Minibinder design against a Bacteroidota response regulator

The target was a response regulator transcription factor from Bacteroidota, and the sequence used may represent just one of its domains.

Target sequence: MNILLVEDDEMLLKSLTFFLRSNTHIVIPFNNGLDAISYIETHVRDLDLVITDLNLPFAGGQQVIHTTRQIADAHLPIMVLTSSGVESTEIEVFDLGADEFISKPFSPNVLLKRIEKLKR

Starting minibinder, 88 residues: EREEEKKEIKELVKAFLEEFKKKIDDDDEELEELIELAEERIKDPDFDIEEIIQFLYFLFDYVLNYYGGNEKLKEYFKRIMDLAEEQQ

The predicted pose of the binder on its target:
Amino acid sequence: MNILLVEDDEMLLKSLTFFLRSNTHIVIPFNNGLDAISYIETHVRDLDLVITDLNLPFAGGQQVIHTTRQIADAHLPIMVLTSSGVESTEIEVFDLGADEFISKPFSPNVLLKRIEKLKR
Amino acid sequence: EREEEKKEIKELVKAFLEEFKKKIDDDDEELEELIELAEERIKDPDFDIEEIIQFLYFLFDYVLNYYGGNEKLKEYFKRIMDLAEEQQ
């Protein structure tokens, strides 16, 4: 899958990119929402999945979700990475239009299974 | 109290990373870079416990899949998870 990954923490961005690439995915990593949004606006047809954190510099994960949903007629799956123990965040995530979420810390196998569920 | 648990978590993370280094081949530059990022991260007294645990989860999974696991790594990781859970 061609996965756009948005995570502002360098350690997590690189480790998650390494993990997903080791599992045969193509990963386009961004450390902020603004650059991710620019990429989505010009490359949406090349993407199979968006994985984003909500708390991002410049433009938040909510804006990444909104922009993805506003692009004409393309339904691009969106998975949100959340902090553990925040139920209101989960409801907010689905209300924004995300298709799935996963709470940190998550097992790598759970991530892969949720990605597989979003395959089309 | 939270600082005392965080100090214990930091020491366990150090032990995990040292054992992980013994397990992997020296030729893996990408893994070495990831280890260095984690070692630098825990020097910051304000490091985020949740993010370091997520990172260790990826390393632990890597050892399990490519090296058949490691009982010391499993022990350190379990203790880190238990300590982090007690803070909630």

The site combined a helical stretch of the target (M11, L12, K14, S15, L16, F18, F19) with the neighboring segment from K104 to P108, bordered by D9, S83 and S84. The binder covered it with its second and third helices. All structures and binding effects described here were computed, and none was measured. Each variant was compared with its parent, the best design up to that point.

1. The binder's E50, in helix 3, was changed to D. The glutamate had rested against target S83 and K104 and hydrogen bonded to the backbone of S84. The substitution was predicted to be neutral, and the parent was kept. The shorter aspartate made no stable contact, while binder Y66 gained a hydrogen bond to the backbone of target S22. The contacts at position 50 seemed dispensable, although the new bond may have offset their loss.

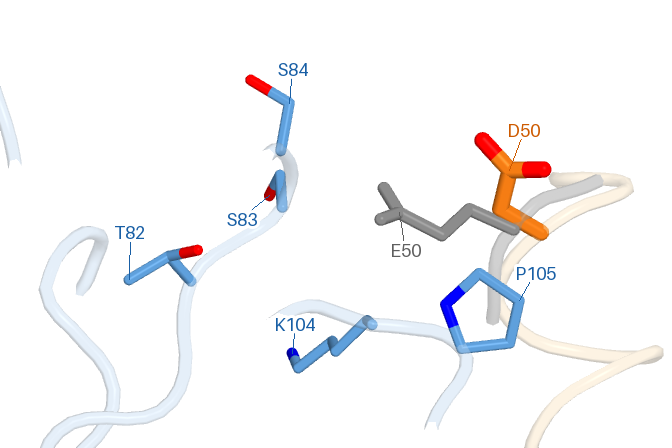
E to D at position 50 near target S83, S84 and K104, with the old side chain in gray, the new one in orange and target residues in blue. Dashes in these pictures mark polar contacts in a single prediction; the text counts only contacts that most of the models share.

2. F was changed to M at position 55 in helix 3, where the ring had lain against target M11 and S15. Predicted binding was unchanged, so the parent stayed. Methionine retained only the M11 contact, suggesting that a nonpolar contact with S15 contributed little.

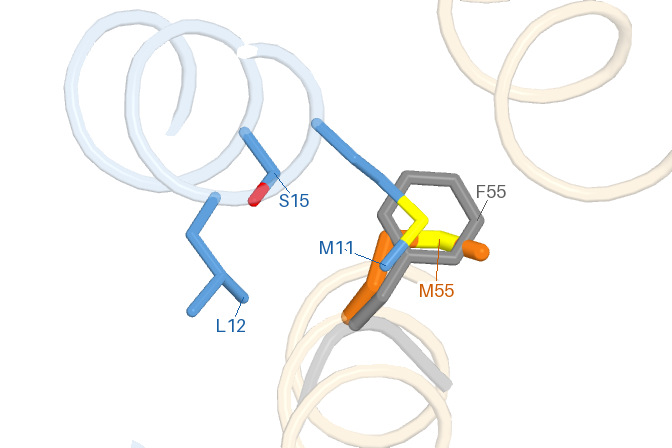
F to M at position 55, with target M11, L12 and S15.

3. In helix 2, L was changed to I at position 31, which had touched only target F18. This was predicted to be tolerated without any gain, and it was not adopted. Isoleucine met the same ring, which apparently accepted either shape of hydrophobic side chain.

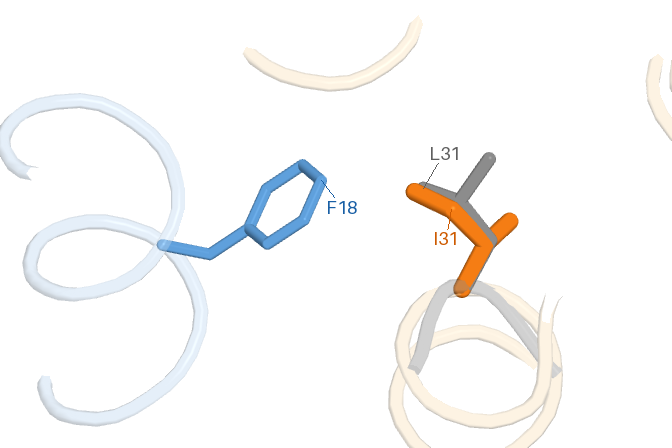
L to I at position 31, beside target F18.

4. A was changed to I at position 38, a helix 2 residue that had only grazed target M11. The substitution was predicted to be severely damaging and was dropped. No reliable complex could be modelled. There may have been too little room for a larger side chain, either against M11 or between the binder's own helices.

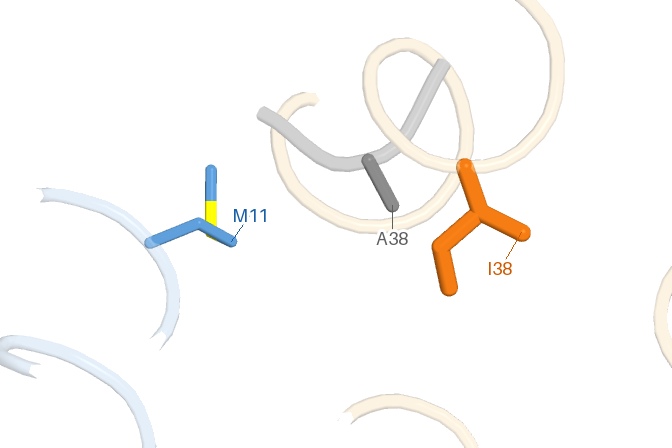
A to I at position 38, beside target M11.

5. This variant combined L to F at position 31 with E to D at position 51 in helix 3. L31 had contacted target F18, and E51 had touched D9 and L12 while lying near the like charges of E7 and D9. The pair was predicted to be neutral and was not carried forward. F31 still met F18, and D51 kept the glutamate's contacts and added a salt bridge to target K104. Any benefit from that bridge may have been limited by continued repulsion from the two acids.

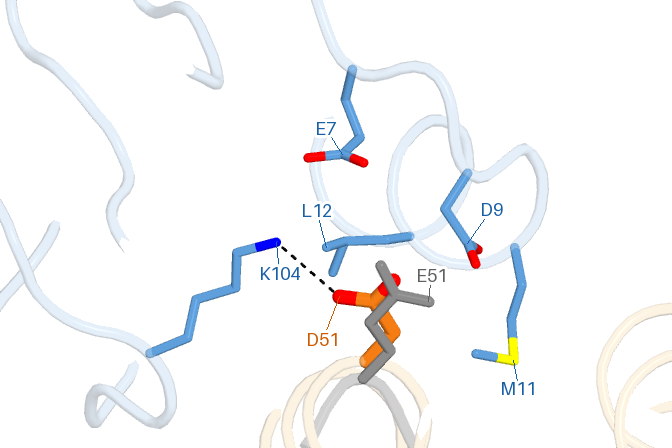
E to D at position 51, with target E7, D9, L12 and K104.

6. F was changed to H at position 55, replacing the phenyl ring that lay on target M11 and S15. Predicted binding was greatly improved, and this variant became the parent. Histidine kept both contacts and added hydrogen bonds to S15 and the backbone of M11, while binder E51 lost touch with target L12. The likely advantage was a ring that could still pack but also satisfy the serine hydroxyl, which neither phenylalanine nor methionine had done.

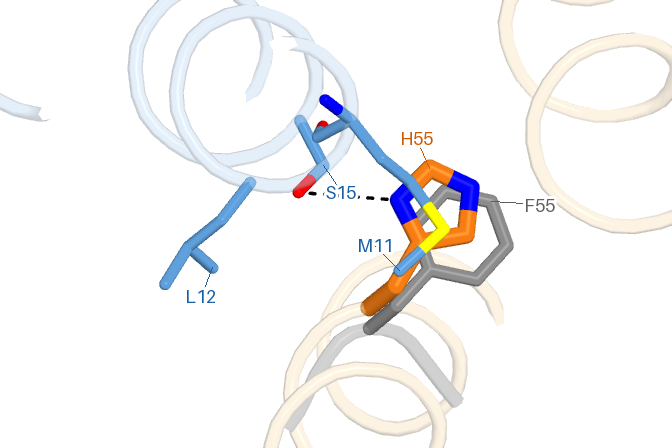
F to H at position 55, with target M11, L12 and S15.

7. Two substitutions were made in helix 3, E to I at position 51 and Y to W at position 57. E51 had sat against the like-charged target D9, and Y57 had covered F106, S107 and P108. The variant was predicted to bind more tightly and became the new parent. I51 packed against target L12 and K104, and W57 extended the tyrosine's coverage to P105. Relief of charge repulsion and a broader aromatic surface were both plausible causes, but neither was tested alone. Binder H55 lost its bond to the M11 backbone, so that bond appeared unnecessary.

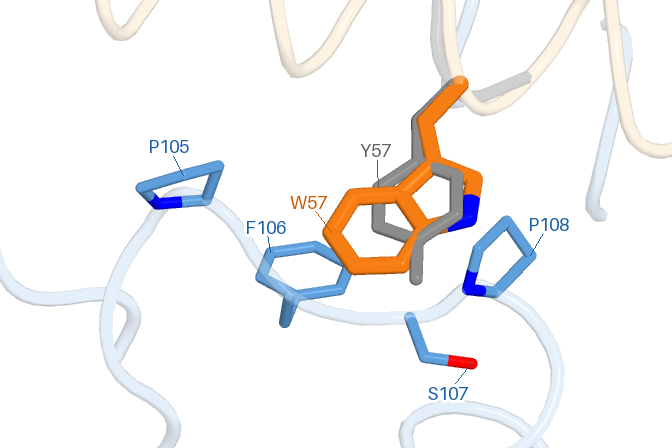
Y to W at position 57, with target P105, F106, S107 and P108.

8. E to D at position 50 was tried in the new parent, where the glutamate hydrogen bonded to target S84 and touched P105. Predicted binding was again unchanged, and E50 was retained. Aspartate kept the P105 contact but lost the hydrogen bond, further suggesting that the bond to S84 mattered little.

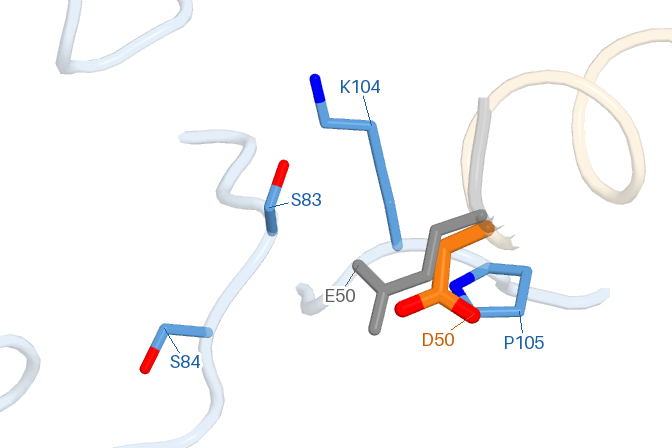
E to D at position 50, with target S83, S84, K104 and P105.

9. L to Y at position 34 in helix 2 was paired with F to S at position 58 in helix 3. L34 had packed against target K14, S15 and F18, while F58 had been surrounded by L12, S15, L16, F19, F106, P108 and L111. The combination was predicted to be strongly deleterious and was rejected. It gave no dependable binding arrangement. Serine would probably have left the hydrophobic pocket empty, and tyrosine may have crowded the target helix, but their effects could not be separated.

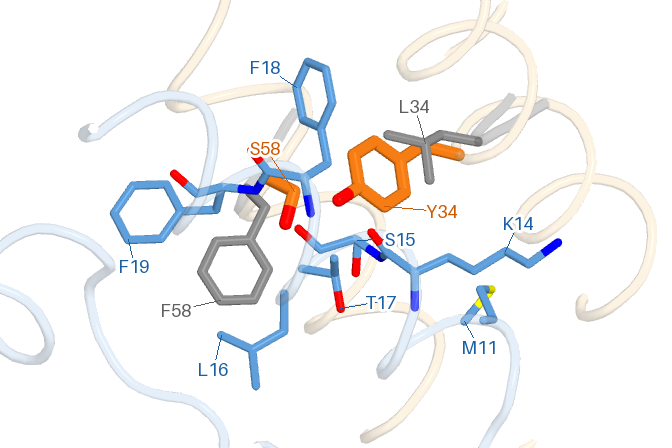
F to S at position 58 and L to Y at position 34, overlaid on the parent's pose, with target K14, S15, L16, F18 and F19.

10. Helix 2 received A to D at position 38 and R to Y at position 41. A38 had made marginal contact with target M11, and R41 had packed against M11 and formed a salt bridge with D9. The variant was predicted to bind much more weakly, so the parent stood. D38 remained at the fringe of M11, and Y41 kept the M11 contact without the salt bridge. Binder I51 shifted from target L12 to M11, L37 lost M11, and E33 no longer packed against K14. Removing a positive charge and adding a negative one near D9 probably hurt, as might a larger residue at 38.

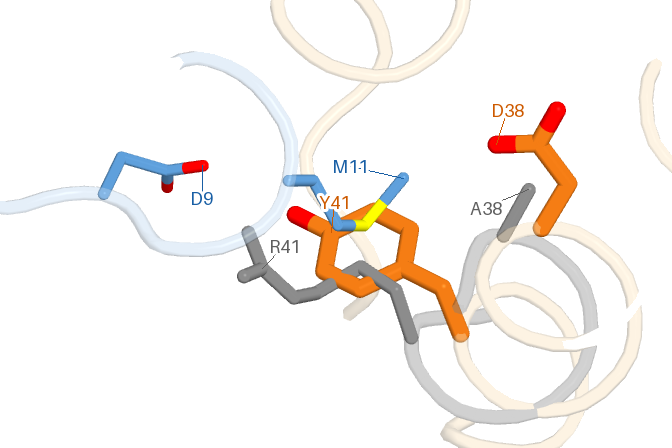
R to Y at position 41 and A to D at position 38, with target D9 and M11.

11. L was changed to D at position 34, the residue lying against target K14, S15 and F18. This single substitution was predicted to be highly damaging and was discarded. The binder could no longer be placed with confidence. Although K14 offered an opposite charge, the position evidently needed a nonpolar side chain to cover F18 and the aliphatic part of the lysine.

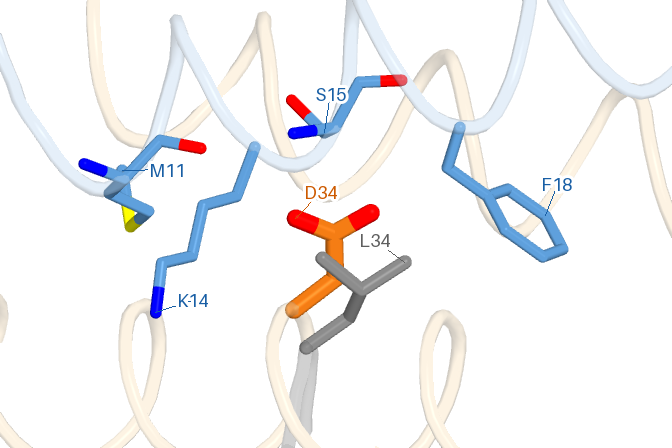
L to D at position 34, overlaid on the parent's pose, with target K14, S15 and F18.

12. In helix 3, Q to W at position 54 was combined with F to I at position 58. Q54 had touched target L12, P105 and F106 and hydrogen bonded to the F106 backbone, and F58 had filled the adjacent pocket. Predicted binding was sharply reduced, and neither substitution was kept. W54 reached additional target residues, L16, L81 and K104, but lost the hydrogen bond, and I58 touched only S15 and F19. Binder I51 moved from L12 and K104 to D9, and W57 lost P105. The added bulk at 54 apparently could not make up for a poorly filled pocket and displaced neighbors, though either substitution could have been responsible.

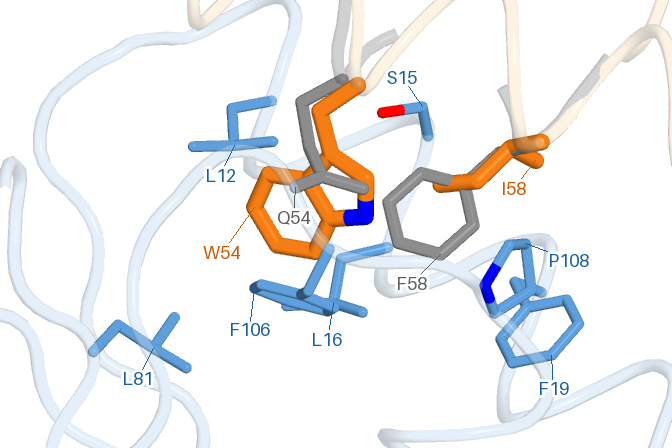
Q to W at position 54 and F to I at position 58, with target L12, L16, F19, L81 and F106.

13. H was changed to N at position 55, where histidine had packed against target M11 and S15 and hydrogen bonded to the serine. The substitution was predicted to be deleterious, and H55 stayed. Asparagine touched only M11. Binder L37 also lost target K14, I51 traded K104 for M11, and E33 came near the like-charged E10. Polarity alone thus seemed insufficient, and histidine's reach and shape were probably needed to engage S15.

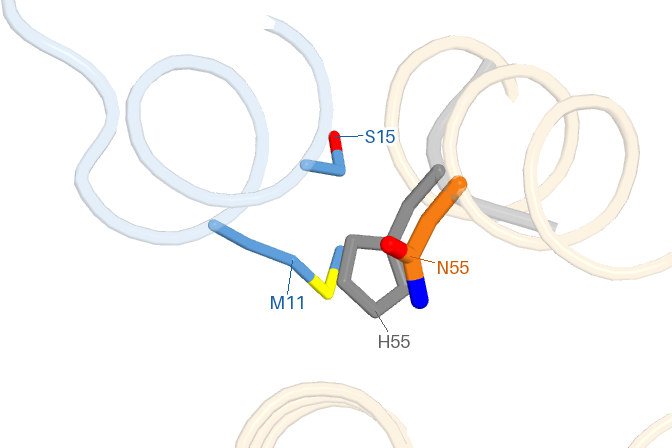
H to N at position 55, with target M11 and S15.

14. L to A at position 31 was made together with D to A at position 61 in helix 3. L31 had contacted target F18, and D61 had contacted P108. The variant was predicted to bind more weakly and was set aside. A31 had no persistent contact, whereas A61 kept P108 and added F19. Binder I51 also lost target K104. Reduced coverage of F18 would fit the earlier tolerance of larger hydrophobic residues at 31, but a cost from position 61 could not be excluded.

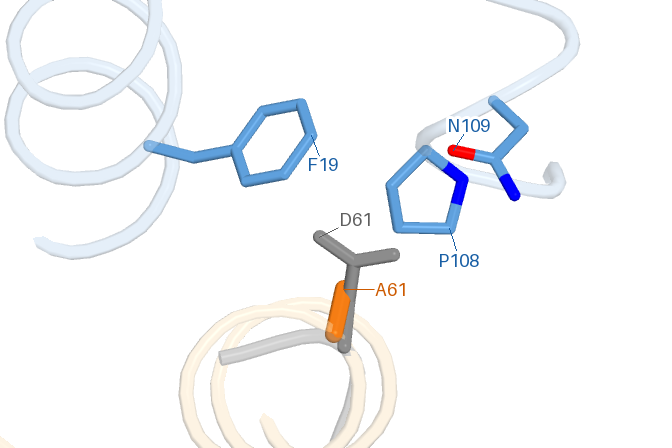
D to A at position 61, with target F19, P108 and N109.

15. F was changed to H at position 58, in the pocket lined by target L12, L16, F19, F106, P108 and L111. Predicted binding was drastically reduced, and the parent was retained. No credible pose emerged. The same substitution had helped at 55, where the ring found a hydrogen-bonding partner, but here it probably buried polar nitrogens among mostly nonpolar side chains.

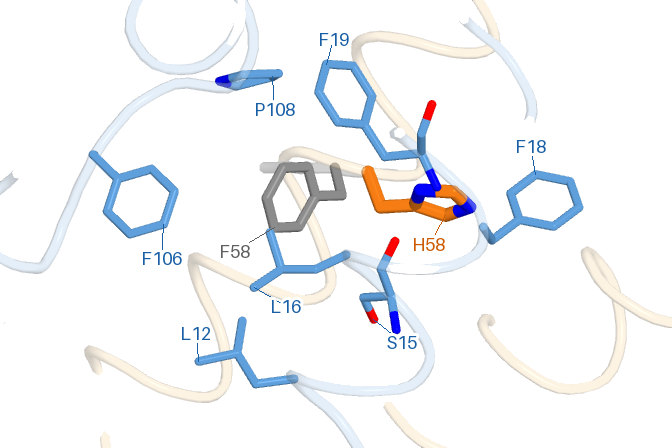
F to H at position 58, overlaid on the parent's pose, with target L12, L16, F19, F106 and P108.

16. R was changed to E at position 41, which had paired with target D9 and packed against M11. The charge reversal was predicted to be damaging and was not adopted. E41 kept the M11 contact but lost the salt bridge. Binder I51 gained contact with M11 and H55 regained its bond to that residue's backbone, without making up the deficit. As with the variant carrying tyrosine here, the result suggested that D9 was best met by a positive charge.

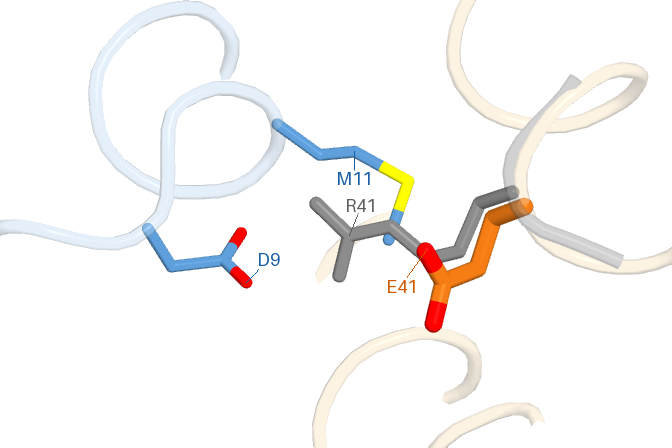
R to E at position 41, with target D9 and M11.

The best design overall was variant 7, carrying E to I at position 51, F to H at position 55 and Y to W at position 57. Its interface was modelled with confidence, and it was predicted to bind far more tightly than the starting design.

Final sequence: EREEEKKEIKELVKAFLEEFKKKIDDDDEELEELIELAEERIKDPDFDIEIIIQHLWFLFDYVLNYYGGNEKLKEYFKRIMDLAEEQQ

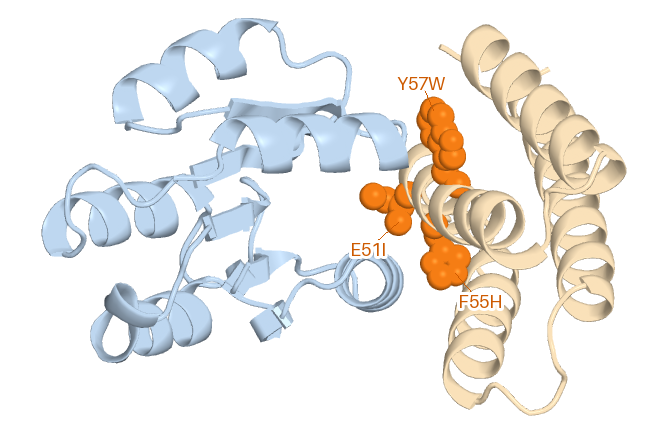
The final complex, with the target in pale blue, the binder in pale orange and the side chains that differ from the start as orange spheres.

The predictions favored a hydrophobic center on the binder, with phenylalanine at 58 in the pocket around target L16, F19 and F106, and leucine at 34 against K14, S15 and F18. Polar partners were favored at specific points: histidine at 55 for target S15 and arginine at 41 for D9. Isoleucine at 51 and tryptophan at 57 were favored as a pair, covering L12 and the target segment from K104 to P108. Glutamine at 54 supplied a hydrogen bond to the F106 backbone, though its contribution was never isolated. Position 31 accepted several sizeable hydrophobic residues against F18, and position 50 accepted either acid. The predictions argued against smaller or polar residues at 58, an acid at 34 or 41, asparagine at 55, and enlarging the alanine at 38.